# Substitutions in a nanobody designed against a Sphingobacterium GNAT acetyltransferase

The target is an acetyltransferase (GNAT) family protein from Sphingobacterium. Its binding site spans helices rich in acidic and aromatic residues, strands bearing charged and hydrophobic side chains, and neighbouring loops.

Target sequence: MVLIRAYELRDRDVVLNIMQENIPAYFAQDEKEDLKYYLDFEMQQFFVLEVDNRVVACSGITVELEEHRAVICWDMVLPAEQGKGYGKKLLEHRIAILKELKTIDRIIVRTSQRTYLFYQKNGFVLNQIVKDYWAKDFDLYSMELLS

The binder is a 126-residue nanobody with the starting sequence: QVQLVETGGGLVQPGGSLRLSCTASGFYFKFFGMNWVRQAPGKGLEWLSGITGRGGITYYADSVKGRFTISRDNAKNTLYLQMNSLQPDDTAVYFCAKERFHQGDPDYSLSRLDYWGQGTQVTVSS

Modelled complex:
């Protein structure tokens, strides 16, 4: 049974483990401190995906009101559970929420060269690349959802 | 309370150099990108340079690329701007500014900056 629900504090360790399992393939080790800071101090809406009561994926939304936009952030799936459509389910869940907001004109994602194809297949177009932005060999791929 | 204090401005002759410092407090400095912005007399704000929280990536406006160097010392909560080959057009008040989110937007729009220092005057004149 697949369930998407809001993140709760009890999920912190499993979310950090999901990120750890994706290092170094999709994230640099230094980015784990960025996720800790996000969960503790910057989180707005964050979601987990459960399969049979086990959290296997997570993702979030950050609304930037001054820019009239929302940012898709922290999409991660346990490696053993990748390729099963869980990332897409989490993305569609968040896009549905964001499309109901009247104050948001744009939906963007800031990702890397290692994951941007996922977003491209789901209607995002690449606007900007910044080499080594996240860490050495982890470029920023800034993408925007076509409306 | 977030506080940013710039120092190191002053009068310098054309072709000279200055090093600006910005001492930060009231937030976890190492997690935030920092920027330098200037305002010449009677002009708008001009973004000059940015640096990531960990200091590994630096960015420059074309107008200062090659002459200015941004750096940071996270142990001292201090941001720096080394300015070389200064010209009269570089006369301005120089501000340091904190990025709003620790995973900021690299387009370096001024709207991404939530806290600013009071500024330090740099005057390039013979």
């Amino acid at each position: 049974m697949v369930l998407i629900r809001a993140y709760e504090l009890r999920d912190r360790d499993v979310v950090l483990n999901i990120m750890q399992e994706n290092i170094p393939a999709y994230f640099a080790q230094d980015e784990k401190e960025d996720l800790k800071y996000y969960l503790d101090f910057e989180m707005q809406q964050f979601f987990v995906l459960e399969v049979d009561n086990r959290v296997v994926a997570c993702s979030g939304i950050t609304v930037e009101l001054e820019e009239h936009r929302a940012v898709i952030c922290w999409d991660m799936v346990l490696p053993a559970e990748q390729g099963k459509g869980y990332g897409k389910k989490l993305l569609e869940h968040r896009i549905a929420i964001l499309k109901e907001l009247k104050t948001i004109d744009r939906i963007i994602v800031r990702t890397s060269q290692r994951t941007y194809l996922f977003y491209q297949k789901n209607g995002f177009v690449l606007n900007q690349i910044v080499k080594d932005y996240w860490a050495k060999d982890f470029d920023l791929y800034s993408m925007e959802l076509l409306s | 309370q977030v506080q940013l204090v710039e120092t190191g401005g002053g009068l310098v002759q054309p072709g000279g150099s200055l090093r600006l410092s910005c001492t930060a407090s009231g937030f976890y400095f190492k997690f935030f990108g920092m920027n330098w912005v200037r305002q010449a007399p009677g002009k708008g704000l001009e973004w000059l340079s940015g640096i990531t929280g960990r200091g590994g990536i630096t960015y420059y406006a074309d107008s200062v690329k090659g002459r200015f160097t941004i750096s940071r010392d996270n142990a001292k909560n201090t941001l720096y701007l080394q300015m070389n080959s200064l010209q009269p057009d570089d006369t301005a008040v120089y501000f340091c500014a904190k990025e709003r989110f620790h995973q900021g937007d690299p387009d370096y729009s001024l709207s991404r900056l939530d806290y600013w220092g009071q500024g330090t005057q740099v005057t390039v004149s013979s």

All structures and binding outcomes described here are computed predictions, not measurements. Residues are numbered sequentially along each chain, not by an antibody scheme. Every substitution is in the binder, and each mutant is made from and compared with the reference, the best design up to that point.

## 1. R112L

Arg112 in CDR3 only grazes target Glu67. R112L is predicted to leave binding essentially unchanged and is not carried forward. The leucine rests against Glu67, and the arginine's charge seems to contribute little at this peripheral position.

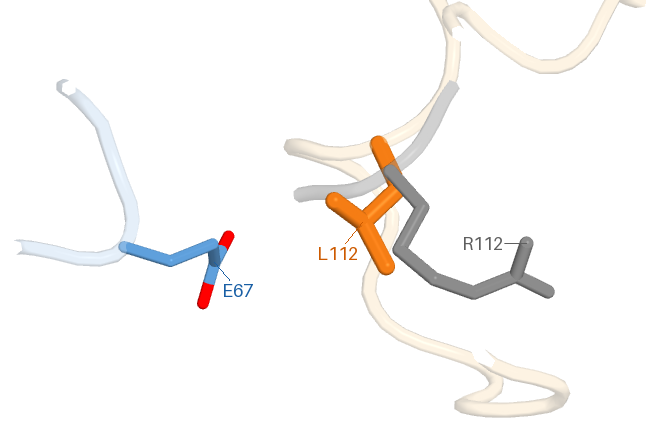
R112L beside target Glu67, with the old side chain in gray, the new one in orange and target residues in blue. The close-ups each come from a single predicted structure, whose polar contacts are dashed; the discussion ignores those that don't recur across predictions.

## 2. D105E and P106K

In CDR3, Asp105 forms salt bridges with target Arg69 and Arg110, while Pro106 lies against target Val130, Tyr133 and Leu140. With D105E and P106K, predicted binding goes down. The mutant cannot be placed reliably on the target. A longer acid or a lysine on a hydrophobic patch could each be unfavorable, and their effects are not separable.

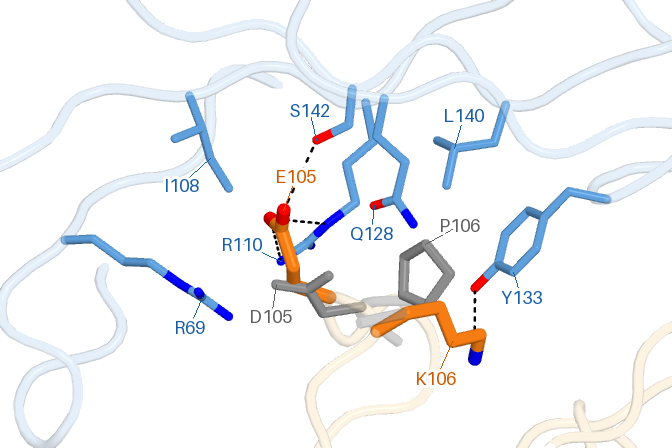
D105E and P106K among target residues including Arg69, Arg110, Tyr133 and Leu140.

## 3. P106Y

P106Y alone replaces the proline facing target Val130, Tyr133 and Leu140. Compared with the reference, the mutant is expected to bind more weakly. No dependable arrangement of the complex emerges. Proline is compact and restricts the backbone, so tyrosine may alter both the fit and the shape of CDR3.

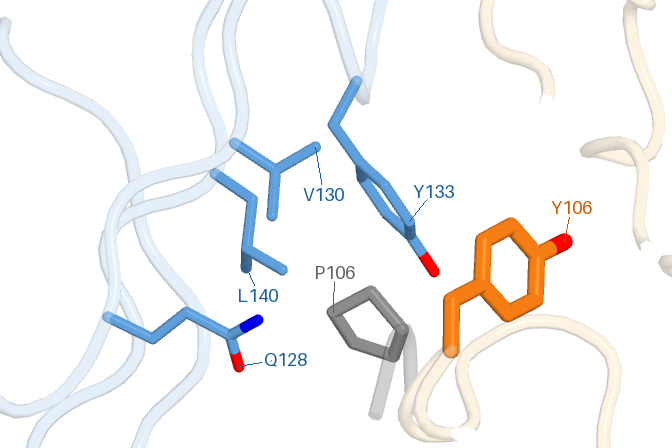
P106Y with target Gln128, Val130, Tyr133 and Leu140.

## 4. Q103R

Gln103 in CDR3 hydrogen-bonds to target Asp34 and contacts target Trp134. Q103R stabilizes the modelled complex, and this mutant becomes the reference. The arginine forms salt bridges with target Glu31 and Asp34 and lies against target Trp74 as well as Trp134. It probably suits this spot because its charge complements the acids while its long side chain covers aromatic surface.

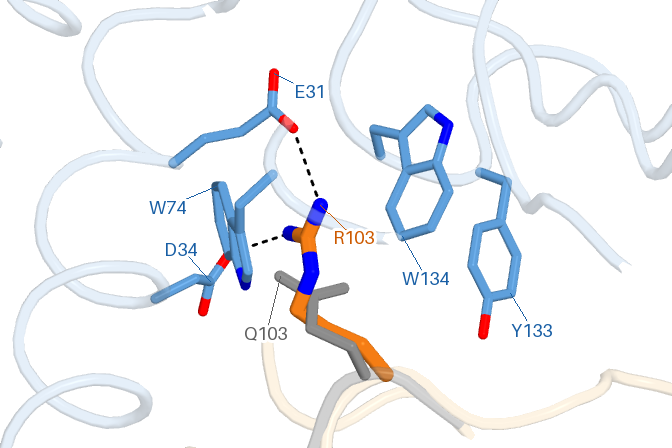
Q103R with target Glu31, Asp34, Trp74, Tyr133 and Trp134.

## 5. R54F and P106I

Arg54 in CDR2 touches target Asp30, pairs with target Asp34 and hydrogen-bonds to the backbone of target Trp134. Binder Pro106 occupies the hydrophobic patch around target Val130. Together, R54F and P106I greatly weaken predicted binding. The binder's position becomes uncertain. Loss of the salt bridge, loss of the proline's rigidity or both could be responsible.

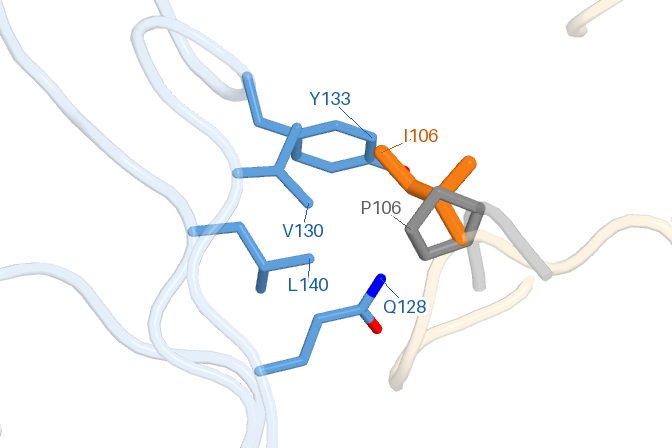
P106I, with the mutant laid onto the earlier design's pose, beside target Gln128, Val130, Tyr133 and Leu140.

## 6. P106D

P106D puts an acid where the CDR3 proline meets target Val130, Tyr133 and Leu140. Computed binding falls sharply. New contacts cannot be assigned with confidence, but burying a carboxylate against largely nonpolar side chains is likely costly, on top of releasing the backbone constraint.

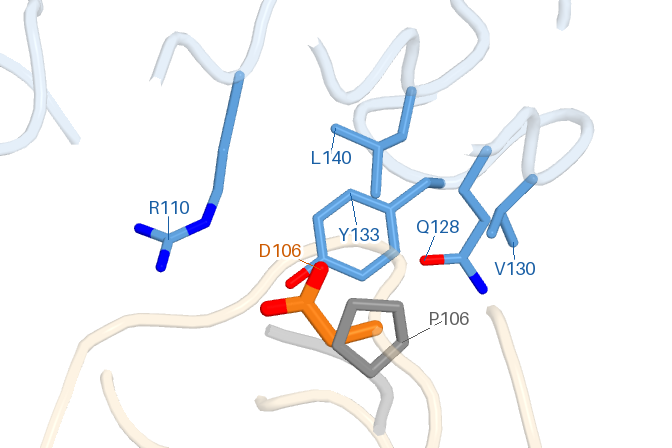
P106D, with the mutant laid onto the earlier design's pose, near target Arg110, Val130, Tyr133 and Leu140.

## 7. R100K

In the current reference, Arg100 of CDR3 forms salt bridges with target Glu66 and Glu67. The R100K mutant is predicted to bind more tightly and becomes the reference, carrying Q103R with it. Lysine pairs with the same glutamates, so the contacts do not explain the gain.

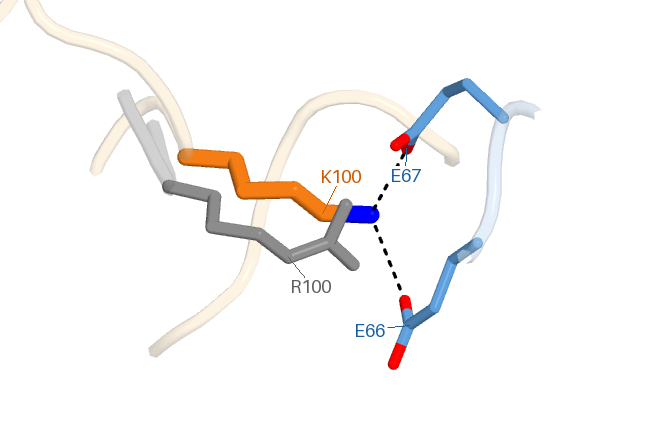
R100K with target Glu66 and Glu67.

## 8. R54Y

Arg54 in CDR2 now hydrogen-bonds to the backbone of target Asp30 and still pairs with target Asp34. R54Y destabilizes the predicted complex. The tyrosine merely brushes target Glu33 and Asp34, and a salt bridge from binder Lys30 to Glu33 disappears. A neutral ring appears to be a poor replacement for a cation beside this acidic helix.

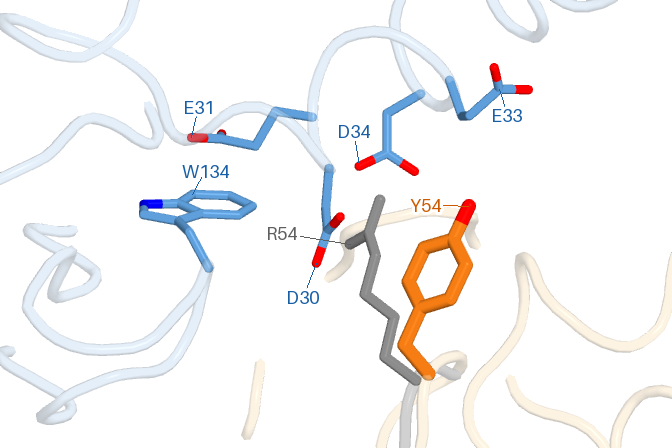
R54Y with target Asp30, Glu31, Glu33, Asp34 and Trp134.

## 9. R103L

Arg103 in CDR3 engages target Glu31, Asp34, Trp74 and Trp134. R103L is predicted to weaken binding. Leucine still touches Asp34 and Trp134, but it forms no salt bridges and misses Trp74. Binder Lys30 also loses target Glu33, and binder Lys100 and Phe101 lose their interactions with target Glu67. Nonpolar bulk apparently cannot replace the arginine's charge and reach.

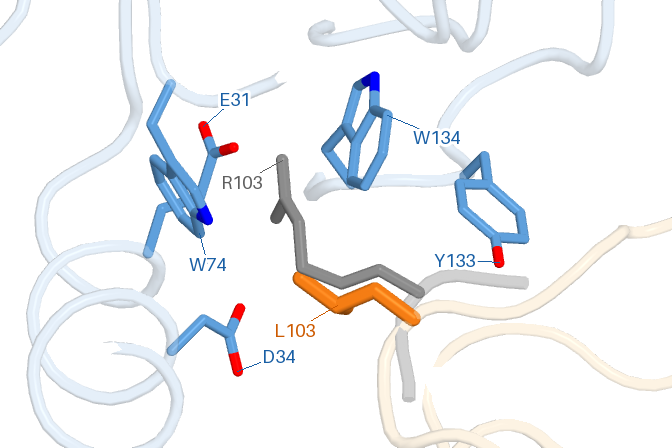
R103L with target Glu31, Asp34, Trp74, Tyr133 and Trp134.

## 10. H102N and G104F

In CDR3, His102 hydrogen-bonds to target Asp34 and Glu42 and leans on target Tyr37, while the Gly104 backbone hydrogen-bonds to target Tyr133. With H102N and G104F, modelled binding drops steeply. The complex has no well-defined geometry. Asparagine may give up ring packing, and phenylalanine may crowd or reshape the loop, but neither substitution is examined alone.

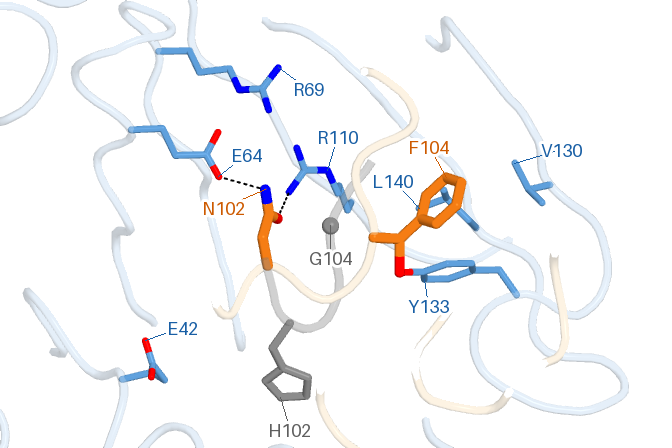
H102N and G104F among target residues including Glu42, Glu64, Arg69 and Tyr133.

## 11. F101K

Phe101 in CDR3 sits against target Glu64 and Glu67. The F101K mutant and the reference are predicted to bind about equally, so the reference stands. The lysine forms salt bridges with these glutamates but approaches the like-charged target Arg69. Binder Lys100 and Lys30 also lose their bridges to target Glu67 and Glu33, respectively. The gains and losses plausibly cancel.

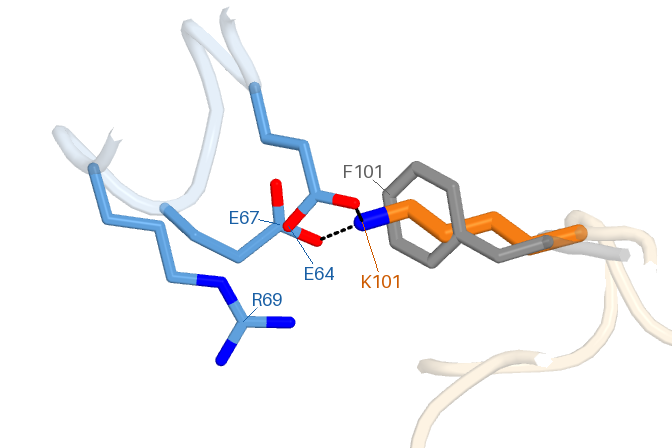
F101K with target Glu64, Glu67 and Arg69.

## 12. F32L

Phe32 in CDR1 makes only light contact with target Tyr37 and Glu42. F32L strongly destabilizes the computed complex, leaving no trustworthy placement of the binder. Such slight contacts do not account for so large an effect. The ring may instead support the conformation of the binding loops.

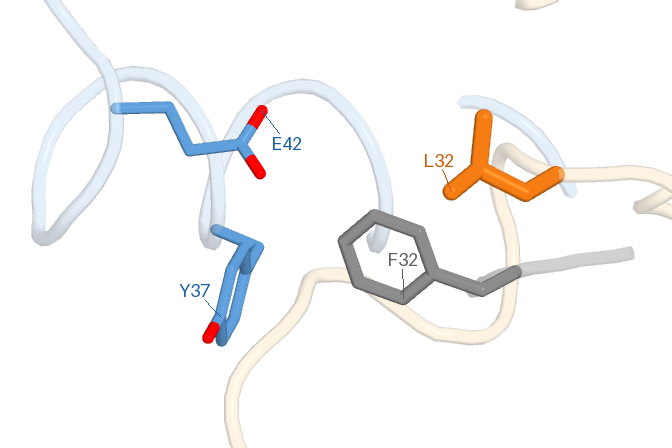
F32L with target Tyr37 and Glu42.

## 13. D105Y

Asp105 in CDR3 pairs with target Arg69 and Arg110. D105Y is expected to weaken binding greatly. The tyrosine lies against Arg110 and hydrogen-bonds to target Gln128 and Ser142, but the salt bridges are gone. Binder Pro106, Phe101 and Lys30 also lose interactions with target Val130, Glu67 and Glu33, respectively. Neutral contacts seem unable to repay the lost charge pairing and the disturbance elsewhere.

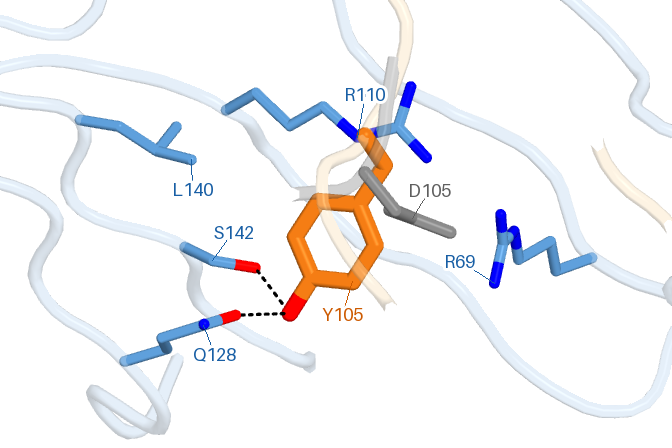
D105Y with target Arg69, Arg110, Gln128, Leu140 and Ser142.

## 14. Y28F and R103G

Tyr28 in CDR1 rests on target Tyr37 and Phe41, and Arg103 in CDR3 spans target Glu31, Asp34, Trp74 and Trp134. With Y28F and R103G, predicted binding declines by a large margin. Binder Phe28 keeps the same aromatic partners, whereas Gly103 offers only a backbone hydrogen bond to target Tyr133. The bridge from binder Lys30 to target Glu33 is also lost. Removal of the arginine is the likelier cause given R103L, although a contribution from Y28F cannot be excluded.

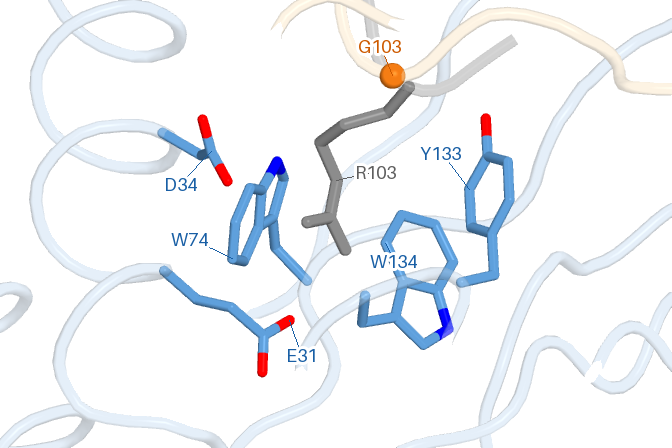
R103G with target Glu31, Asp34, Trp74, Tyr133 and Trp134.

## 15. K30H

Lys30 in CDR1 forms a salt bridge with target Glu33. Relative to the reference, the K30H mutant has weaker predicted binding. The histidine makes no persistent contact with the target, probably because it is shorter and mostly uncharged at neutral pH.

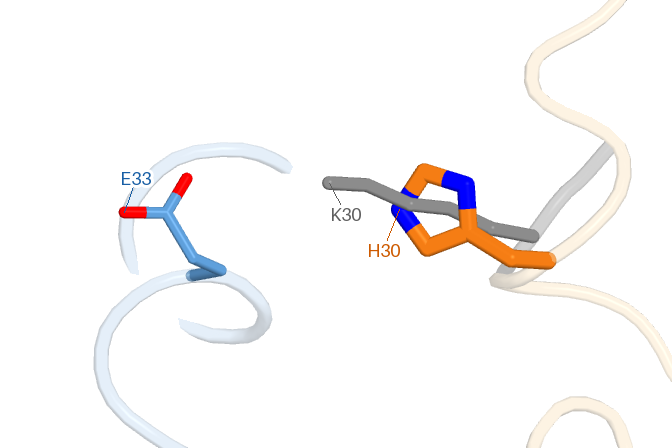
K30H with target Glu33.

## 16. F31L

Phe31 in CDR1 lies across target Glu33 and Tyr37. F31L makes the modelled complex less stable. Leucine keeps the same neighbours, but binder His102 loses its hydrogen bond to target Asp34, and binder Lys100 and Phe101 lose their interactions with target Glu67. The flat ring may help seat the nanobody so that CDR3 meets its partners.

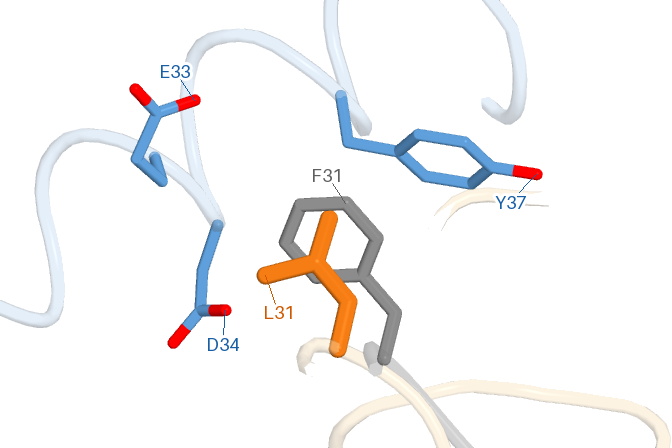
F31L with target Glu33, Asp34 and Tyr37.

## 17. P106Y

P106Y is here made in the reference carrying Q103R and R100K, whose proline still contacts target Val130, Tyr133 and Leu140. The substitution again weakens predicted binding. Binder Tyr106 makes a backbone hydrogen bond to target Gln128 but does not cover the hydrophobic patch, which suggests that the larger ring cannot take the proline's place there.

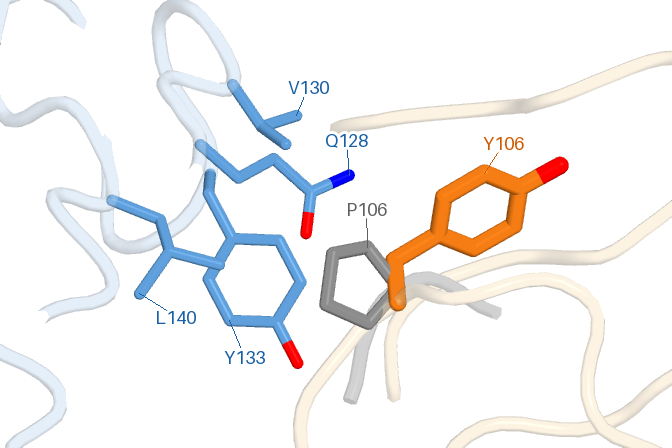
P106Y beside target Gln128, Val130, Tyr133 and Leu140.

## 18. I57Y and H102Y

Ile57 in CDR2 touches target Asp132, while His102 in CDR3 hydrogen-bonds to target Asp34 and Glu42 and contacts target Tyr37. With I57Y and H102Y, predicted binding goes up, and the mutant becomes the reference.

Binder Tyr57 settles against target Val130 and Tyr133. Binder Tyr102 hydrogen-bonds to the backbone of target Asp34 and lies among target Tyr37, Tyr38 and Glu42. Meanwhile, binder Arg54 loses its hydrogen bond to the backbone of target Asp30, and binder Asp105 loses its bridge to target Arg69. Added aromatic packing probably outweighs these losses, though neither tyrosine can be credited individually.

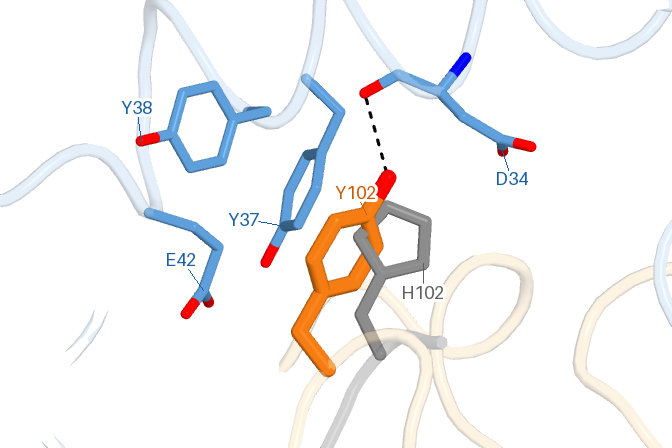
H102Y with target Asp34, Tyr37, Tyr38 and Glu42.

## The final design and the target's preferences

The best design overall is mutant 18, which differs from the start by I57Y, R100K, H102Y and Q103R. Its predicted binding is far stronger than that of the starting nanobody, and its interface is modelled with confidence.

Final sequence: QVQLVETGGGLVQPGGSLRLSCTASGFYFKFFGMNWVRQAPGKGLEWLSGITGRGGYTYYADSVKGRFTISRDNAKNTLYLQMNSLQPDDTAVYFCAKEKFYRGDPDYSLSRLDYWGQGTQVTVSS

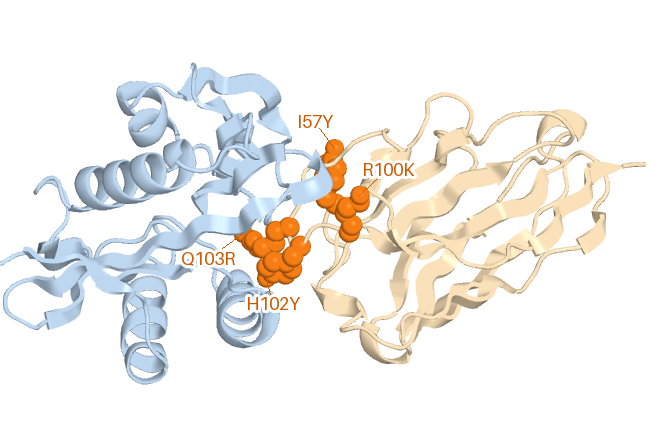
The whole final complex, with the target in pale blue, the binder in pale orange and side chains that differ from the start as orange spheres.

The predictions favor an interface centred on CDR3, with charges matched locally to the target. Binder Arg103 reaches both the acids and the tryptophans around target Asp34, and binder Arg54 engages the same helix. Lysine is preferred to arginine at binder position 100, opposite target Glu66 and Glu67. It is also preferred to histidine at binder position 30, although the bridge to target Glu33 is not evident in the final model. The basic patch around target Arg110 calls for an acid, supplied by binder Asp105.

The predictions also favor aromatic rings at binder positions 31 and 32, near target Tyr37, and the pair of tyrosines at 57 and 102. Binder Pro106 is preferred on target Val130, Tyr133 and Leu140, and Gly104 is prudently kept, although it is changed only in a double mutant. Binder positions 101 and 112 tolerate the replacements examined.

The changes to avoid in the binder, on this computed evidence, are removing the positive charge at 30, 54 or 103, exchanging the acid at 105 for a bulky neutral ring, placing a charged or large residue at 106, and reducing the CDR1 phenylalanines at 31 and 32 to leucine.